User: The target is DNA-3-methyladenine glycosylase II from Klebsiella pneumoniae.

Target sequence: MVSLAQARPGLRLPGALDAFEQAVRAVLGQLVSVAMAARLTAKVAAGWGEPLAEAPGSVLFPTPEALSRADPQALKALGMPLRRAEALIHLARAALSGELPLTAPADIDAGLRQLQTLPGIGRWTANYFALRGWQAKDIFLPDDYLIKQRFPGMTPAAIARYDRRWQPMRSYALLHIWYTDDWAPAAE

Starting minibinder: MFEEILNILKNLYDKDRGAFQELKDALYDEAADLDSEDEEEFEKKYFFYRLSERLEAYIDKKGQ

Computed backbone of the complex, before any changes:
Amino acid sequence: MVSLAQARPGLRLPGALDAFEQAVRAVLGQLVSVAMAARLTAKVAAGWGEPLAEAPGSVLFPTPEALSRADPQALKALGMPLRRAEALIHLARAALSGELPLTAPADIDAGLRQLQTLPGIGRWTANYFALRGWQAKDIFLPDDYLIKQRFPGMTPAAIARYDRRWQPMRSYALLHIWYTDDWAPAAE
Amino acid sequence: MFEEILNILKNLYDKDRGAFQELKDALYDEAADLDSEDEEEFEKKYFFYRLSERLEAYIDKKGQ
């Protein structure tokens, strides 16, 4: 078994806990900058994560059990709206109940619809989680703000039509576009 | 218009942090309910996102 003694703050463990972490990161990323999302994530980990005795100052990412018992006002005090704090707590309870599947379902589209029944989980959040938490292969994010900047002058509906050219492997196109600073759609 | 609204929110932050936070939360709640697949509503969500990003930077400089 690989030692966890070298863990750093925010370092993820593989498996089902990694998927829950990705769900939390998806909720915390709503309507904030990447930098603020990272700061909020670190604060949540510091407040509700389990310390590693072998690596002082390092924490495991919070379990669903730990977040399910959080005081929403304590989460709000970290710098998030109360609705987001409540969505995180509900997300944790959904992970415990099985409402939030921590492994990829056979039918990704049905899984995406199920995710969107959860409070505070809209289209962007559900698809972001499917990409990161389930490693789904055919995800695009026409309503992502970085994607909007890569597709100047295009509506989310127009981007959604454009992204069909990468089916059934749209996730690879998405990651490429996200991590390529000067990417632009083909000129026609 | 964006810069005017941003300056109003910055001044509110400097003047009354409690009122600022209540207004920011109300604006977030409204933006969160907008449909990102509707073009007009998506532009409103994006407008709020841009304001939030600028306000976060301002607060970081002020709050240390």
């Amino acid at each position: 078994m690989v030692s966890l003694a070298q863990a750093r703050p925010g370092l993820r463990l593989p498996g089902a806990l990694d998927a829950f972490e990705q769900a939390v990161r998806a909720v915390l990323g709503q309507l904030v900058s990447v930098a603020m999302a990272a700061r909020l994530t670190a604060k949540v980990a510091a407040g509700w994560g389990e310390p590693l005795a072998e690596a002082p100052g390092s924490v495991l990412f919070p379990t669903p059990e730990a977040l399910s018992r959080a005081d929403p006002q304590a989460l709000k005090a970290l710098g998030m709206p109360l609705r987001r704090a409540e969505a995180l707590i509900h997300l944790a309870r959904a992970a415990l109940s099985g409402e939030l599947p921590l492994t990829a379902p056979a039918d990704i589209d049905a899984g995406l619809r199920q995710l969107q029944t959860l409070p505070g989980i809209g289209r962007w959040t559900a698809n972001y989680f499917a990409l990161r938490g389930w490693q789904a292969k055919d995800i695009f994010l026409p309503d992502d703000y970085l994607i909007k900047q890569r597709f100047p002058g295009m509506t989310p509906a127009a981007i959604a039509r454009y992204d069909r050219r990468w089916q059934p492997m749209r996730s690879y196109a998405l990651l490429h576009i996200w991590y390529t600073d000067d990417w632009a759609p083909a000129a026609e | 218009m964006f810069e005017e609204i941003l300056n109003i929110l910055k001044n509110l932050y400097d003047k009354d942090r409690g009122a600022f936070q209540e207004l920011k939360d109300a604006l977030y709640d409204e933006a969160a309910d907008l449909d990102s697949e509707d073009e007009e509503e998506f532009e409103k969500k994006y407008f709020f996102y841009r304001l939030s990003e600028r306000l976060e930077a301002y607060i970081d400089k002020k709050g240390q």

Model: All structures and binding outcomes here are computed predictions, not measurements.

User: The first round changes the binder by N7D, N11S and R50K. Should this variant bind worse than the starting design?

Model: Yes, it is predicted to bind worse, so the start remains the incumbent. Binder Asn7 and Asn11 in helix 1 and Arg50 in helix 3 have no stable contact with the target, and the variant cannot be placed reliably. The contacts do not explain the loss.

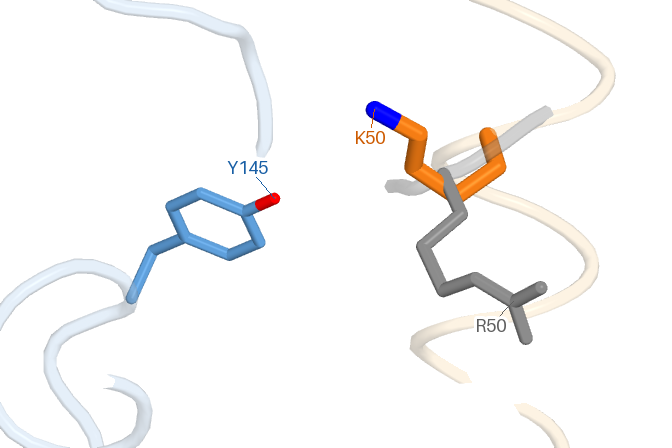
R50K near target Tyr145, with the old side chain gray, the new one orange and the target's residues blue. Here and below, any dashes link polar atoms that lie close in one sampled model; a bond that most other predictions lack is treated as absent in the text.

User: How would you characterise the impact of K45V and S52V on the bound state?

Model: The modelled bound state is destabilised, and both changes are dropped. Binder Lys45 and Ser52, in helix 3, only graze target Leu31, and the variant's position is uncertain. Valine branches close to the backbone and suits helices poorly, which may contribute.

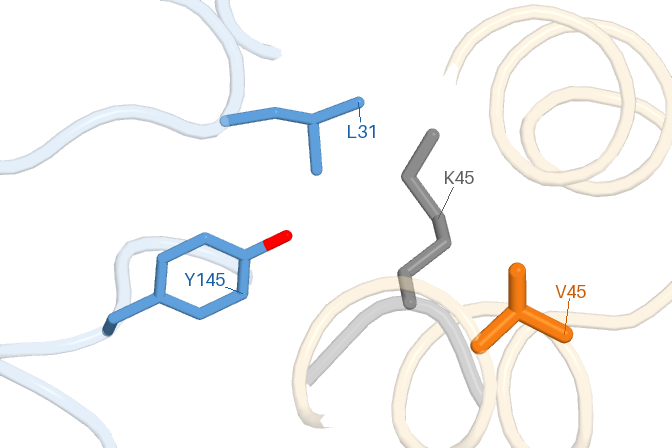
K45V laid onto the earlier design's pose, beside target Leu31 and Tyr145.

User: Consider D25E, A31V and E37D. Do they raise, lower or preserve binding?

Model: They roughly preserve predicted binding, and the incumbent stays. In the binder's helix 2, Asp25 forms a salt bridge with target Lys76 and rests on Pro81, while Ala31 brushes target Leu31. Binder loop residue Glu37 pairs with target Arg123. Both acid swaps keep their charge, which may make them tolerable, but the new contacts are unresolved.

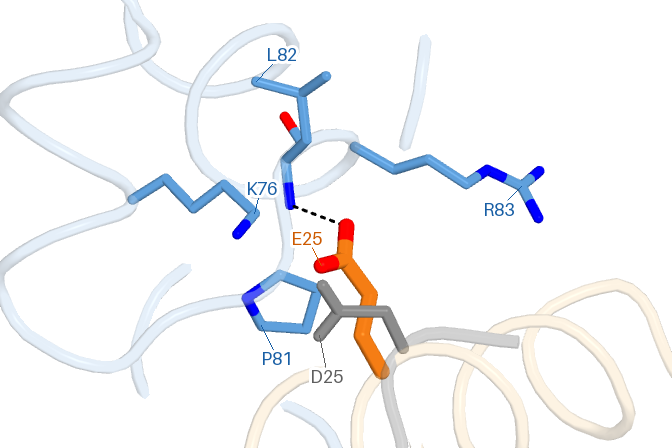
D25E with target Lys76, Pro81, Leu82 and Arg83.

User: Should the Y28F and F48V variant bind worse than the incumbent?

Model: No, it is expected to bind better and becomes the incumbent. Binder Tyr28, in helix 2, lies against target Leu31, Pro81 and Arg84, hydrogen bonding to the arginine. Phe28 gives up Arg84 and adds Val32, suggesting that this nonpolar patch has little need for the hydroxyl. In helix 3, Val48 loses the faint contact of Phe48 with target Leu31. Binder Ala31 now settles against that leucine, and binder Glu56 bonds to the backbone of target Ser33. Neither change can be credited alone.

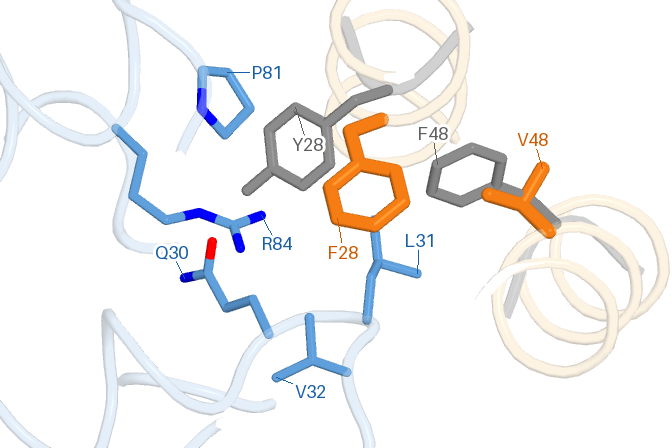
Y28F and F48V with target Leu31, Val32, Pro81 and Arg84.

User: What do D25E and D33W do to the bound state?

Model: They are predicted to destabilise it, so neither is kept. Binder Glu25 retains the salt bridge to target Lys76 but leaves Pro81. Further along helix 2, Trp33 replaces the salt bridge to target Arg83 with packing against Arg83 and Gly120. Although binder Asp29 takes up that bridge, Phe28 loses target Leu31 and Pro81, and Glu56 loses its bond to the target's Ser33 backbone. The cost may lie in this wider loosening.

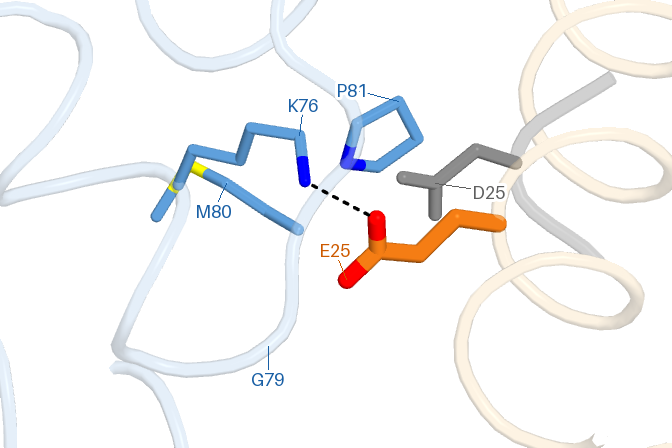
D25E with target Lys76, Gly79, Met80 and Pro81.

User: Consider D29Y with K45W. Is binding raised, lowered or preserved?

Model: Predicted binding is lowered sharply, and the incumbent stands. Binder Asp29, in helix 2, sits against target Arg83, while Lys45 skims target Leu31 and Tyr145. No dependable arrangement emerges for the variant. Crowding by the large rings is plausible, as is a penalty for removing an acid beside arginine.

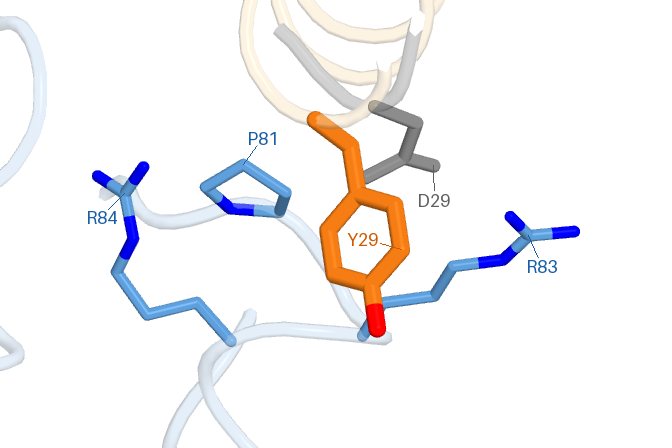
D29Y with target Pro81, Arg83 and Arg84.

User: Should a variant with D25N, S36N and E39W bind worse than the incumbent?

Model: Yes, far worse by prediction, and it is discarded. D25N removes the charge that pairs with target Lys76. Binder loop residue Ser36 hydrogen bonds to target Asp143, and Glu39, in the binder's helix 3, leans on target Thr155. Larger replacements could disturb both sites, but the variant's placement is too uncertain to tell.

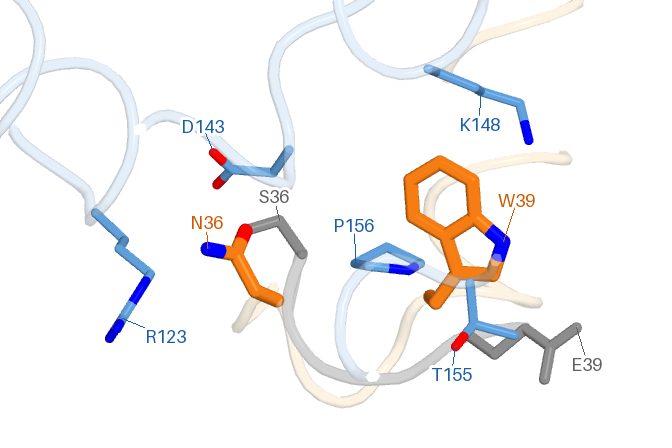
S36N and E39W laid onto the earlier design's pose, near target Arg123, Asp143 and Thr155.

User: How do D29E, D33S and F42M affect the bound state?

Model: The computed bound state is strongly destabilised, so none carries forward. Binder Asp29 and Asp33 both engage target Arg83, and Phe42, in the binder's helix 3, nestles among target Asp143, Tyr145, Lys148 and Pro156. Serine cannot form the salt bridge, and methionine lacks the ring's broad face. Either could matter, though there is no trustworthy structure of the new complex.

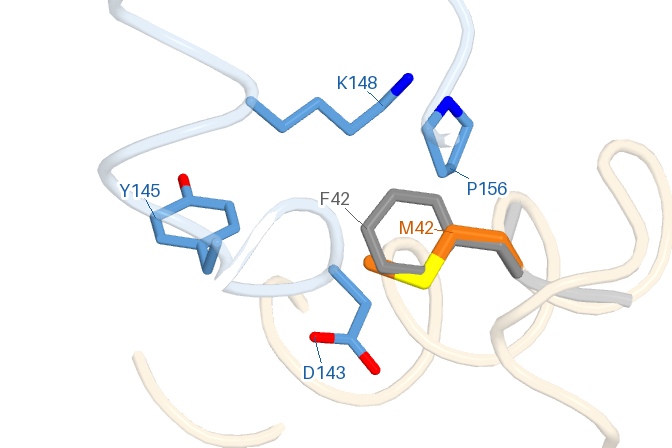
F42M with target Asp143, Tyr145, Lys148 and Pro156.

User: Take D33E, S36N and E37P. Do they raise, lower or preserve binding?

Model: They lower predicted binding, leaving the incumbent in place. Binder Glu33 still pairs with target Arg83, but Asn36 abandons target Asp143 for the backbone of Arg123. Binder Pro37 trades packing and a salt bridge with that arginine for a backbone hydrogen bond. Elsewhere, binder Lys45 gains target Leu31, while Asp25 and Asp29 lose their packing against target Pro81 and Arg83, respectively. The altered loop may seat the binder less well.

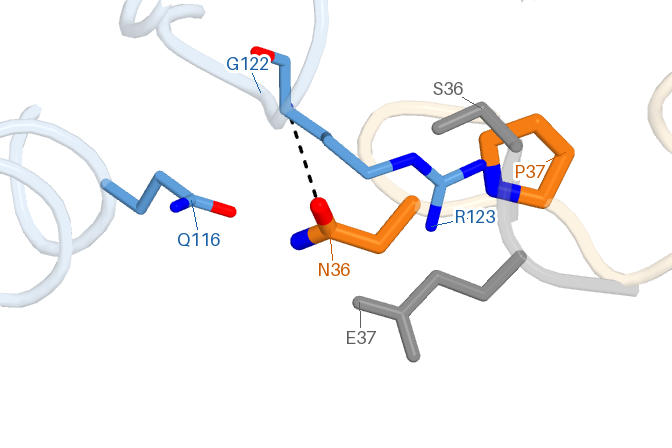
S36N and E37P near target Gln116, Gly122 and Arg123, with the old binder laid onto the new pose.

User: Should D29W, K45M and Y46H together bind worse than the incumbent?

Model: Yes, the variant is expected to bind much worse and is set aside. Binder Tyr46, in helix 3, lies against target Tyr145 and Lys148 and hydrogen bonds to Gln149, a reach that histidine may lack. Binder position 29 again swaps its acid beside target Arg83 for a bulky ring, while Met45 replaces a marginal contact. Without a reliable pose, the cause stays open.

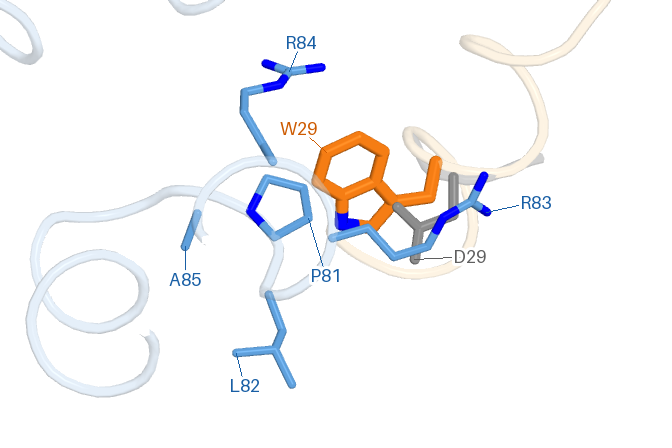
D29W laid onto the earlier design's pose, near target Pro81, Arg83 and Arg84.

User: How would you describe the effect of D33R, E37F and F42Y on the bound state?

Model: Its predicted stability is about the same, and the incumbent is retained. Binder Arg33 loses the salt bridge with target Arg83 and finds no lasting partner. Binder Phe37 gives up the charge pairing with target Arg123 but spreads across Arg123, Pro142, Pro156, Ala157 and Ala160. Binder Tyr42 keeps the ring's packing and adds a hydrogen bond to the backbone of target Asp143. Gains and losses may cancel.

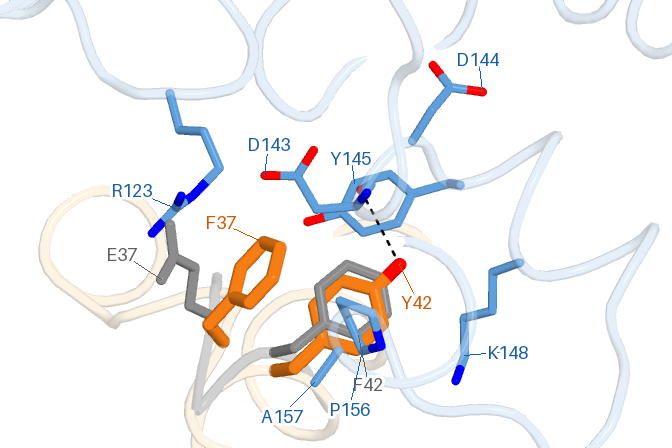
F42Y and E37F with target Arg123, Asp143, Tyr145, Lys148 and Pro156.

User: Consider S36T and E39D. Does binding rise, fall or hold?

Model: Predicted binding rises, and both changes join the incumbent. Binder Thr36 keeps the hydrogen bond and packing with target Asp143, and Asp39 still meets target Thr155. The new contacts appear elsewhere: binder Asp29 makes a backbone hydrogen bond to target Arg83, and Lys45 closes on target Leu31. These conservative swaps may improve how the binder sits while preserving the local chemistry.

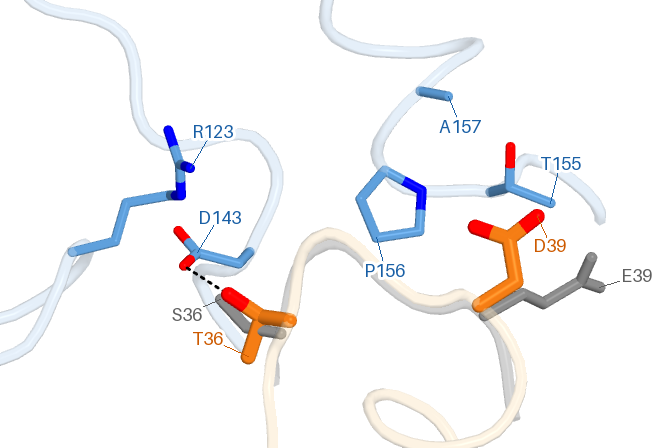
S36T and E39D with target Arg123, Asp143 and Thr155.

User: Should the K45Y, Y49H and E53L variant bind worse than the incumbent?

Model: No, it is predicted to bind better and takes over as incumbent. All three lie in the binder's helix 3. Tyr45 stays on target Leu31, and His49 keeps target Leu31 and Tyr145 while releasing Val32. Where Glu53 has no consistent contact, Leu53 covers target Val32, Ser33 and Tyr145. Binder Glu56 also gains packing against target Ser33, although Ala31 loses target Leu31 and Phe42 loses target Tyr145. Leucine probably suits this largely nonpolar surface better than an acid, but its effect is not isolated.

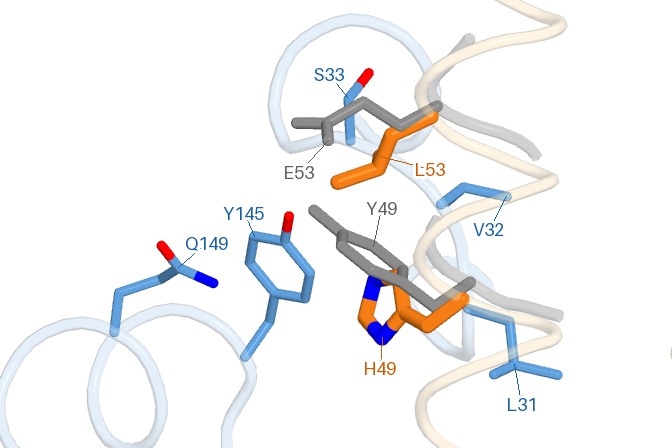
Y49H and E53L with target Leu31, Val32, Ser33 and Tyr145.

User: What is the impact of Q21T, T36Y and E56S on the bound state?

Model: The modelled complex is greatly destabilised, and the changes are dropped. Binder Gln21, in helix 2, hardly reaches target Gly79, but Thr36 bonds to target Asp143, and Glu56 bonds to target Ser33 and rests against Met36. Tyrosine may be too large for the loop site and serine too short to replace glutamate, though the variant's own contacts are uncertain.

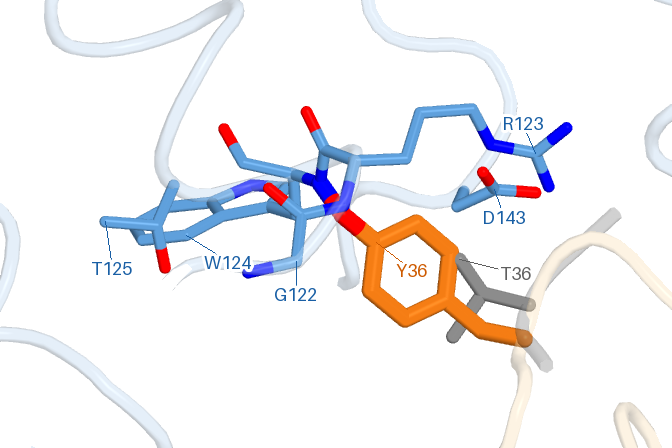
T36Y with target Arg123, Trp124 and Asp143.

User: Consider F28M and E37P. Do they raise, lower or preserve binding?

Model: They lower predicted binding substantially, so the incumbent holds. Binder Met28 keeps target Leu31 and Pro81 but loses Val32. Binder Glu37 sits against target Arg123, which Pro37 scarcely reaches. Proline here also features in an earlier losing variant, so its rigid backbone may not suit the loop.

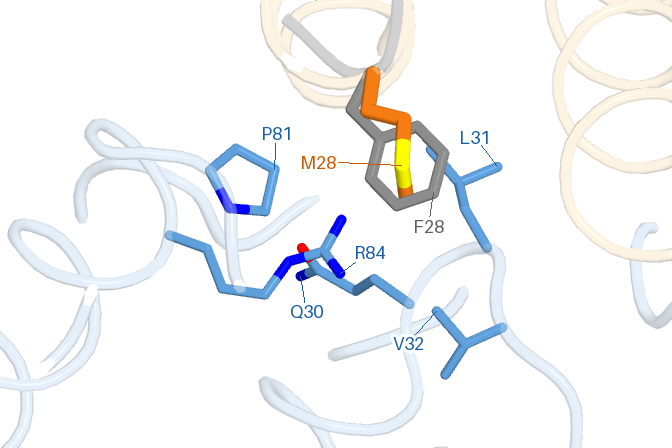
F28M with target Leu31, Val32 and Pro81.

User: Should the F28M, A32M and E37K variant bind worse than the incumbent?

Model: No, it is expected to bind better and becomes the incumbent. Binder Met28 retains only target Leu31, but Met32, a turn along helix 2, reaches target Gln30 and Leu31 where alanine has no steady contact. Binder Lys37 still lies against target Arg123 despite the like charge. Binder Thr36 gains a backbone hydrogen bond to that arginine, while Asp29 loses its own to target Arg83. Since F28M is shared with the previous round, the difference comes from Met32, lysine in place of proline at 37, or both.

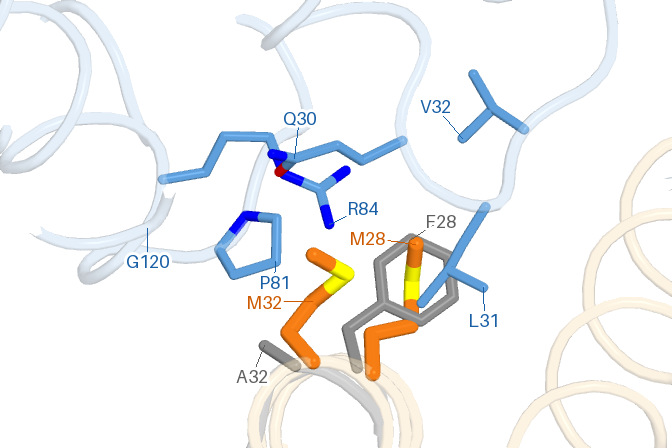
F28M and A32M with target Gln30, Leu31, Val32 and Pro81.

User: Which design is best overall, and what does this target want from a binder?

Model: The best design carries Y28M, A32M, S36T, E37K, E39D, K45Y, F48V, Y49H and E53L. It is predicted to bind far better than the start, with a confidently modelled interface.

Final sequence: MFEEILNILKNLYDKDRGAFQELKDALMDEAMDLDTKDDEEFEKYYFVHRLSLRLEAYIDKKGQ

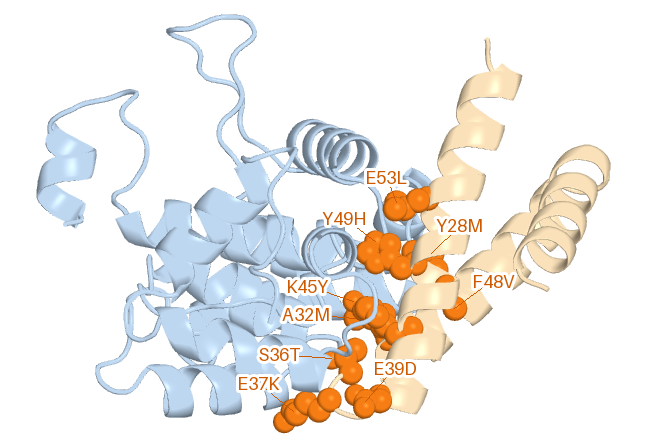
The final complex, with the target pale blue, the binder pale orange and side chains that differ from the start as orange spheres.

The predictions favor nonpolar and aromatic cover over target Leu31, Val32 and Tyr145, supplied by binder Met28, Met32, Tyr45, His49 and Leu53. They also favor the rings of binder Phe42 and Tyr46 against target Lys148, with the tyrosine bonding to target Gln149.

Around that core, the favored design has a small hydroxyl side chain at 36 for target Asp143, aspartates at 29 and 33 for target Arg83, and glutamate at 56 for target Ser33. Binder Asp60 pairs with target Arg39, though it is never varied. Binder position 37 appears to accept acidic, basic or aromatic side chains.

The predictions disfavor binders with proline at 37, asparagine or tyrosine at 36, bulky rings at 29, or smaller side chains at 42, 46 or 56. Every round combines changes, so each of these preferences remains an inference.